Nanobody design against glutathione peroxidase

The target was a mammalian glutathione peroxidase, an enzyme that reduces peroxides. Its site consisted of loops carrying aromatic, aliphatic and polar side chains, including lysines.

Target sequence: MGRAGVGSPRRRRQRCQSRGRRRPRAPRRRKAPACRRRRARRRRKEPCPRSLGPEIHECPESQDPCASRDDWRCARSMHEFSAKDIDGHMVNLDKYRGFVCIVTNVASQGKTEVNYTQLVDLHARYAECGLRILAFPCNQFGKQEPGSNEEIKEFAAGYNVKFDMFSKICVNGDDAHPLWKWMKIQPKGKGILGNAIKWNFTKFLIDKNGCVVKRYGPMEEPLVIEKDLPHYF

Starting nanobody sequence: QVKLEESGGGLVQAGGSLRLSCAASGSLSSFDDIGWFRQAPGKEREFVADIYIIDDTPYYADSVKGRFTIYRDNYKNTVYLQMNSLKPEDTAVYYCNAINFPEMELYWGQGTQVTVSS

Structures and outcomes were computed rather than measured, with each effect taken from a comparison of predicted interfaces. Each step mutated the parent sequence, meaning the best binder up to that point, and was judged against it. Residues are numbered sequentially along each chain, without an antibody numbering scheme.

1. Once leucine was introduced in place of Phe101 in CDR3, the predicted interaction weakened. The phenylalanine had rested against target Lys198, Trp199, Pro218 and Met219, whereas the leucine variant could not be placed reliably. A smaller, nonaromatic side chain probably covered this patch less well. The parent sequence was retained.

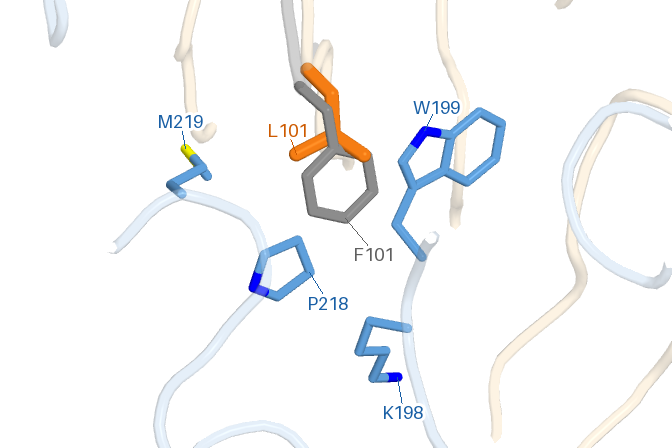
Leucine in place of Phe101 near target Lys198, Trp199, Pro218 and Met219, with the old side chain gray, the new one orange and target residues blue. In every panel, a dashed line is a polar contact in that particular model; the text goes by what most predictions agree on, which may be fewer bonds.

2. Introducing phenylalanine in place of Tyr52 and aspartate in place of Ile54, both in CDR2, increased predicted affinity. Tyr52 had contacted target Phe141, Lys198 and Trp199 and hydrogen-bonded to the target backbone at Ile197 and Lys198; phenylalanine kept only the packing against Lys198. Ile54 had lain against target Gly142, while aspartate just grazed target Lys143. These sparser contacts did not explain the gain. Both mutations were carried forward.

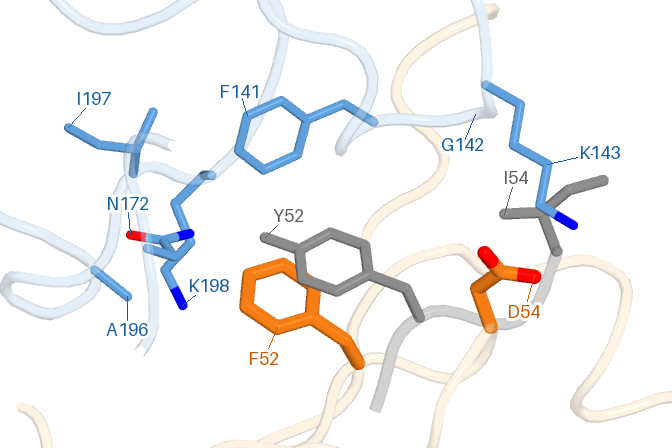
Phenylalanine in place of Tyr52 and aspartate in place of Ile54, with target Phe141, Gly142, Lys143 and Lys198.

3. Next came aspartate in place of Pro102 and leucine in place of Glu103 in CDR3, which improved modelled binding. Proline had leaned on target Trp199, and aspartate instead hydrogen-bonded to target Gln144. Neither residue at 103 touched the target consistently. The new bond was a plausible cause, although the mutations were not tested separately. Both entered the parent sequence.

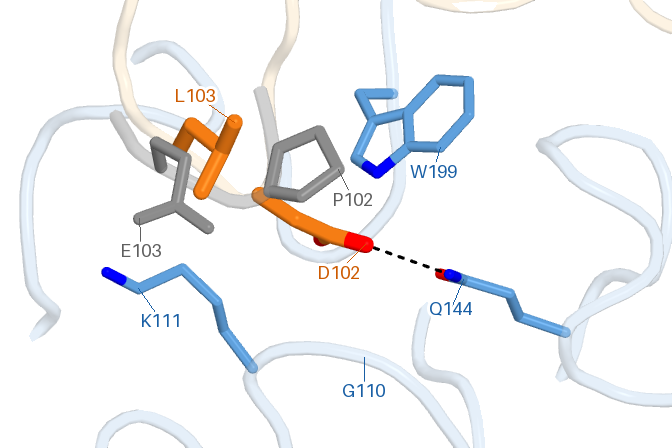
Aspartate in place of Pro102 and leucine in place of Glu103, with target Lys111, Gln144 and Trp199.

4. The model suggested that tryptophan in place of Asp54 in CDR2 left affinity lower than before. Both residues lay against target Gly142, but the binder moved, and its Asp33 lost a salt bridge to target Lys198. The bulky ring found no new partner and may have been hard to accommodate beside this loop. The mutation was dropped.

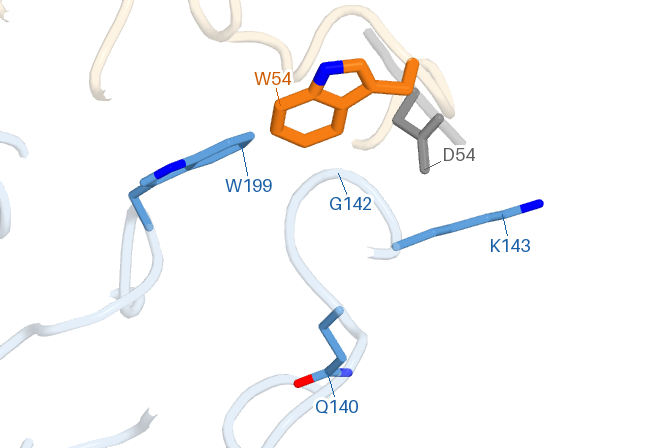
Tryptophan in place of Asp54, with target Gln140, Gly142 and Lys143.

5. Once serine stood in place of Phe52 and tyrosine in place of Phe101, the computed interaction weakened greatly. Phe52 had packed against target Phe141 and Lys198, while serine made no lasting contact. Tyrosine kept the same target partners as Phe101. The binder also lost the Asp33 salt bridge and the contact between its Tyr59 and target Asn172. Lost packing at 52 seemed the likelier cause, though the added hydroxyl at 101 could not be excluded. Neither mutation was kept.

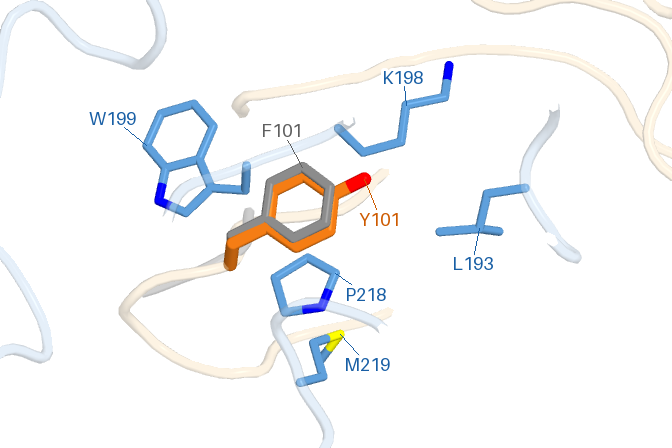
Tyrosine in place of Phe101, with target Lys198, Trp199, Pro218 and Met219.

6. Introducing leucine in place of Asp32 in CDR1 and aspartate in place of Tyr59 in CDR2 sharply decreased predicted affinity. Leucine gave up the contact Asp32 had made with target Trp199. Tyr59 had covered target Asn172 and Ala196; in a shifted pose, aspartate kept Ala196 and formed a salt bridge with target Lys198. The new charge pair apparently could not make up for the lost packing, and both mutations were discarded.

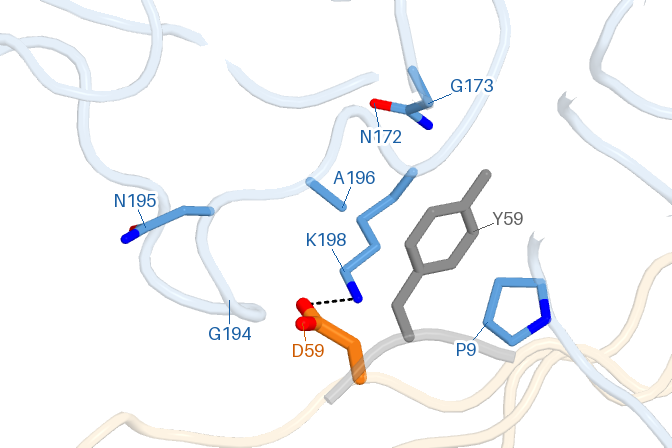
Aspartate in place of Tyr59, with target Asn172, Ala196 and Lys198.

7. Next came leucine in place of Phe52, which left modelled binding about the same. Leucine still met target Phe141 but no longer reached target Lys198. The binder shifted and lost its Asp33 salt bridge, while its Asp50 gained packing against target Lys198, its Tyr59 a hydrogen bond to target Asn172, and its Asp102 contact with target Gly110. These changes may have balanced out, suggesting that an aromatic ring was not essential at 52. The parent sequence kept phenylalanine.

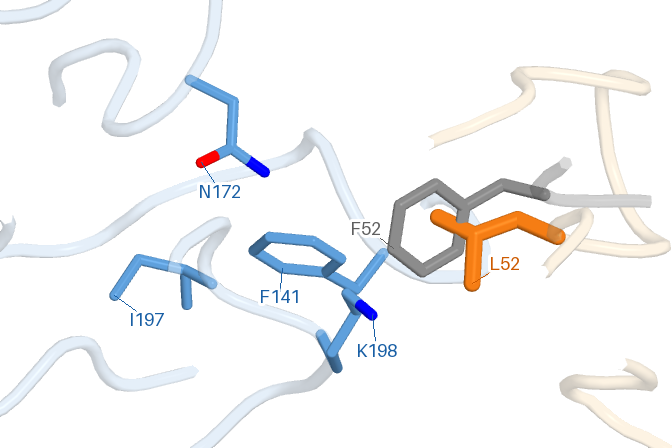
Leucine in place of Phe52, with target Phe141, Asn172, Ile197 and Lys198.

8. The model suggested that glycine in place of Met104 in CDR3 left affinity higher than before. Methionine had rested on target Met219, which glycine only brushed. The binder repositioned, and its Asp33 lost the salt bridge to target Lys198. The contacts alone did not account for the improvement; a smaller, more flexible residue perhaps let the loop settle better. Glycine was carried forward.

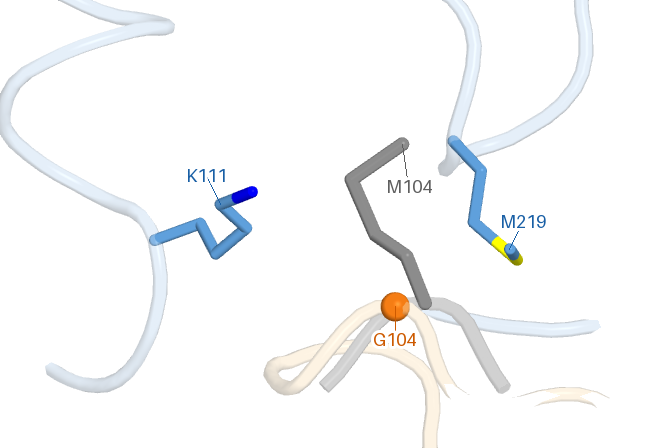
Glycine in place of Met104, with target Lys111 and Met219.

9. Once CDR1 carried asparagine in place of Asp32 and isoleucine in place of Asp33, the predicted interaction strengthened. Asparagine preserved the contact with target Trp199. Asp33 had by then no stable partner, and isoleucine lightly touched target Lys198. As the pose changed, binder Phe52 reached target Trp199, and binder Ile99 and Phe101 reached target Leu193, while binder Asp102 left target Lys111. The broader hydrophobic packing may explain the gain, which belonged to the pair. Both mutations were kept.

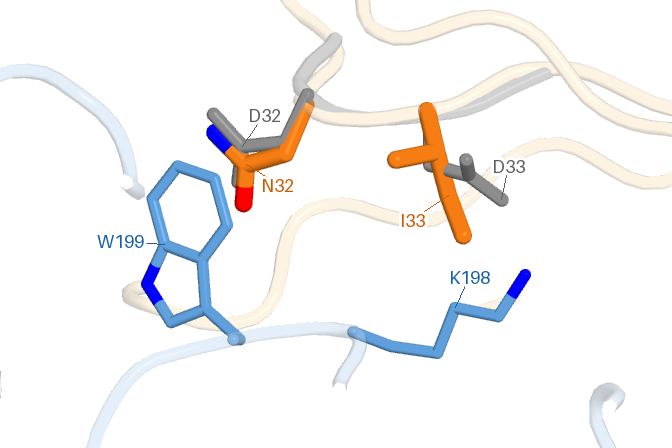
Asparagine in place of Asp32 and isoleucine in place of Asp33, with target Lys198 and Trp199.

10. Introducing valine in place of Ile99 and glutamate in place of Phe101 in CDR3 greatly decreased predicted affinity. Both original residues had contacted target Leu193, and Phe101 had also spanned target Lys198, Trp199, Pro218 and Met219. No dependable arrangement emerged for the variant. A charge in this largely nonpolar patch was probably costly, though valine may have contributed. The parent sequence stood.

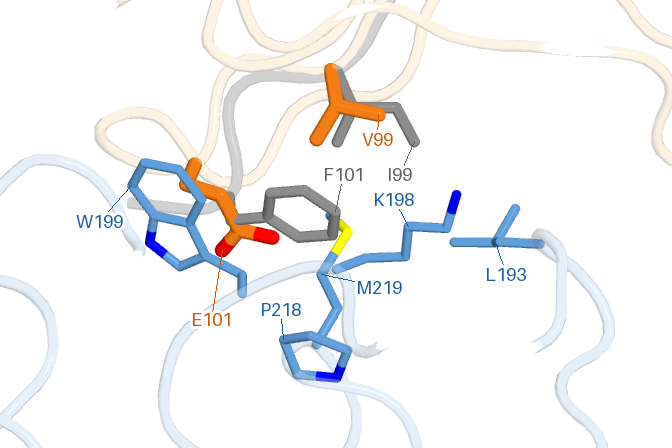
Glutamate in place of Phe101 and valine in place of Ile99, overlaid on the parent's pose, with target Leu193, Trp199 and Met219.

11. Next came valine in place of Ile99 with tyrosine in place of Asp102, which worsened modelled binding. Valine lost target Leu193 and only skimmed target Met219. Tyrosine lay against target Trp199, without the hydrogen bonds aspartate had made to that residue and to target Gln144. Binder Ile33 gained packing against target Lys198, but binder Phe52 and Phe101 lost target Trp199 and Leu193, respectively. Either mutation could have been responsible, and neither was retained.

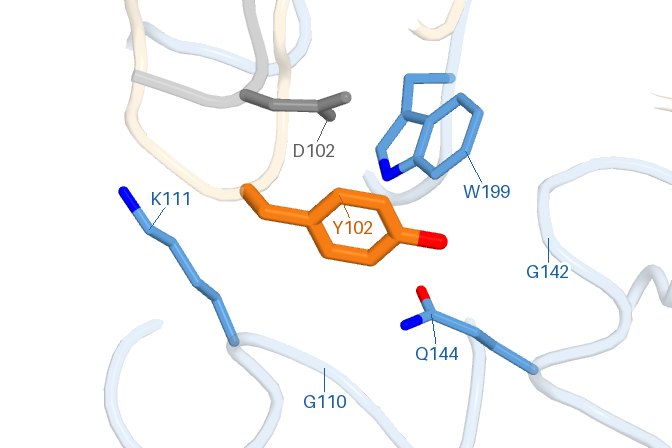
Tyrosine in place of Asp102, with target Lys111, Gln144 and Trp199.

12. The model suggested that tryptophan in place of Phe52 and arginine in place of Phe101 left affinity far lower than before. Both phenylalanines had pressed against target Lys198 and Trp199, among other residues, but the variant's placement was too uncertain to assign contacts. Excess bulk at 52, a positive charge near the target lysine, or both may have disrupted the fit. The pair was dropped.

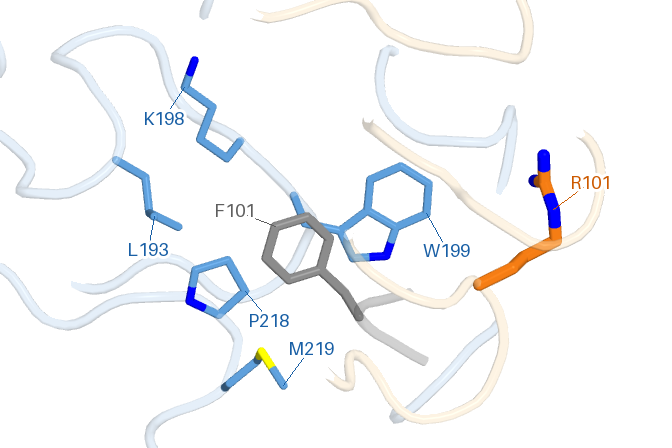
Arginine in place of Phe101, overlaid on the parent's pose, with target Leu193, Lys198 and Trp199.

13. Once glutamate was put in place of Phe52 and leucine in place of Gly104, the computed interaction became much weaker. Phenylalanine's packing against target Phe141, Lys198 and Trp199 gave way to glancing contact with target Gln140 and Phe141. Leucine settled against target Met219, which glycine had only grazed, and binder Leu106 joined it. Binder Phe101 lost target Leu193, and binder Asp102 lost its hydrogen bond to target Trp199. Removing the hydrophobic side chain at 52 plausibly outweighed the new contacts, though losing glycine may also have hurt. Neither mutation was kept.

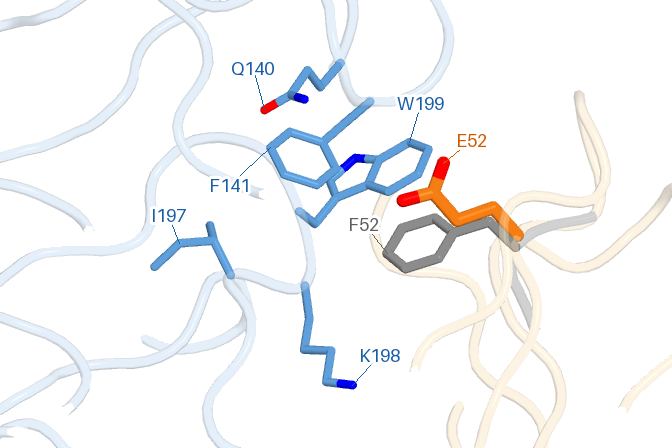
Glutamate in place of Phe52, with target Gln140, Phe141, Lys198 and Trp199.

14. Introducing valine in place of Phe101 and tyrosine in place of Asp102 decreased predicted affinity. Of the patch phenylalanine had covered, valine reached only target Trp199. Tyrosine preserved the hydrogen bonds to target Gln144 and Trp199, packed against the latter, and added a backbone hydrogen bond with target Lys111. Binder Ile33 also gained packing against target Lys198. With the polar contacts intact, reduced coverage at 101 was the likelier cause. The parent sequence was unchanged.

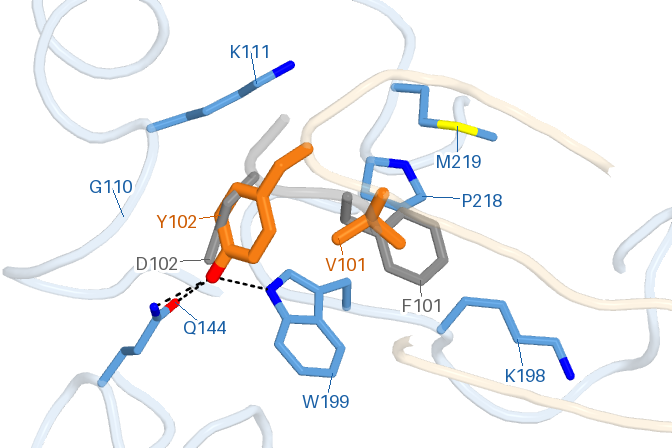
Valine in place of Phe101 and tyrosine in place of Asp102, with target Lys111, Gln144, Trp199 and Met219.

The best design came from step 9 and was predicted to bind far better than the starting nanobody, with a confidently modelled interface. It carried the new residues Asn32, Ile33, Phe52, Asp54, Asp102, Leu103 and Gly104.

Final sequence: QVKLEESGGGLVQAGGSLRLSCAASGSLSSFNIIGWFRQAPGKEREFVADIFIDDDTPYYADSVKGRFTIYRDNYKNTVYLQMNSLKPEDTAVYYCNAINFDLGELYWGQGTQVTVSS

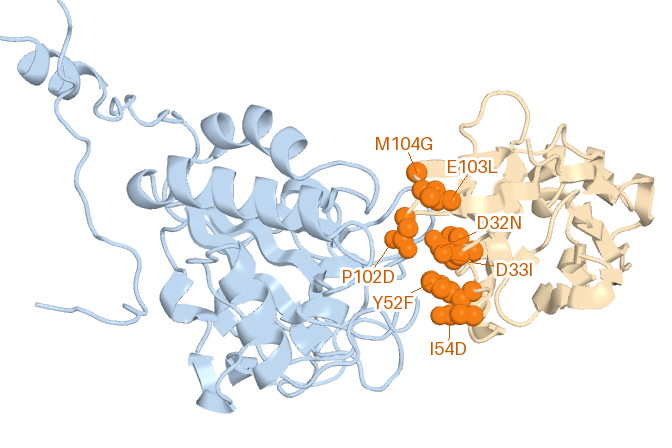
The final complex, with the target pale blue, the binder pale orange and side chains that differ from the start as orange spheres.

Overall, the predictions favored hydrophobic coverage of target Leu193, Lys198 and Trp199. Binder Phe101 spanned these and reached target Pro218 and Met219, and every variant that replaced it fared worse. Binder position 52 suited a medium-sized nonpolar side chain, phenylalanine or leucine, against target Phe141. Binder Ile99 and the framework residues Phe37 and Phe47 gathered around target Leu193, although the framework was never varied.

Around this core, the favored binder had Asp102 hydrogen-bonded to target Gln144 and Trp199, Tyr59 against target Asn172 and Ala196, Asn32 against target Trp199, and glycine at 104. Its Asp50, also never varied, paired with target Lys198, whereas the salt bridge from binder Asp33 was dispensable. The predictions disfavored smaller aliphatic or charged residues at 101, serine or glutamate at 52, and tryptophan at 54. Of these, only leucine at 101 and tryptophan at 54 were tested alone, so the rest were inferred from paired mutations.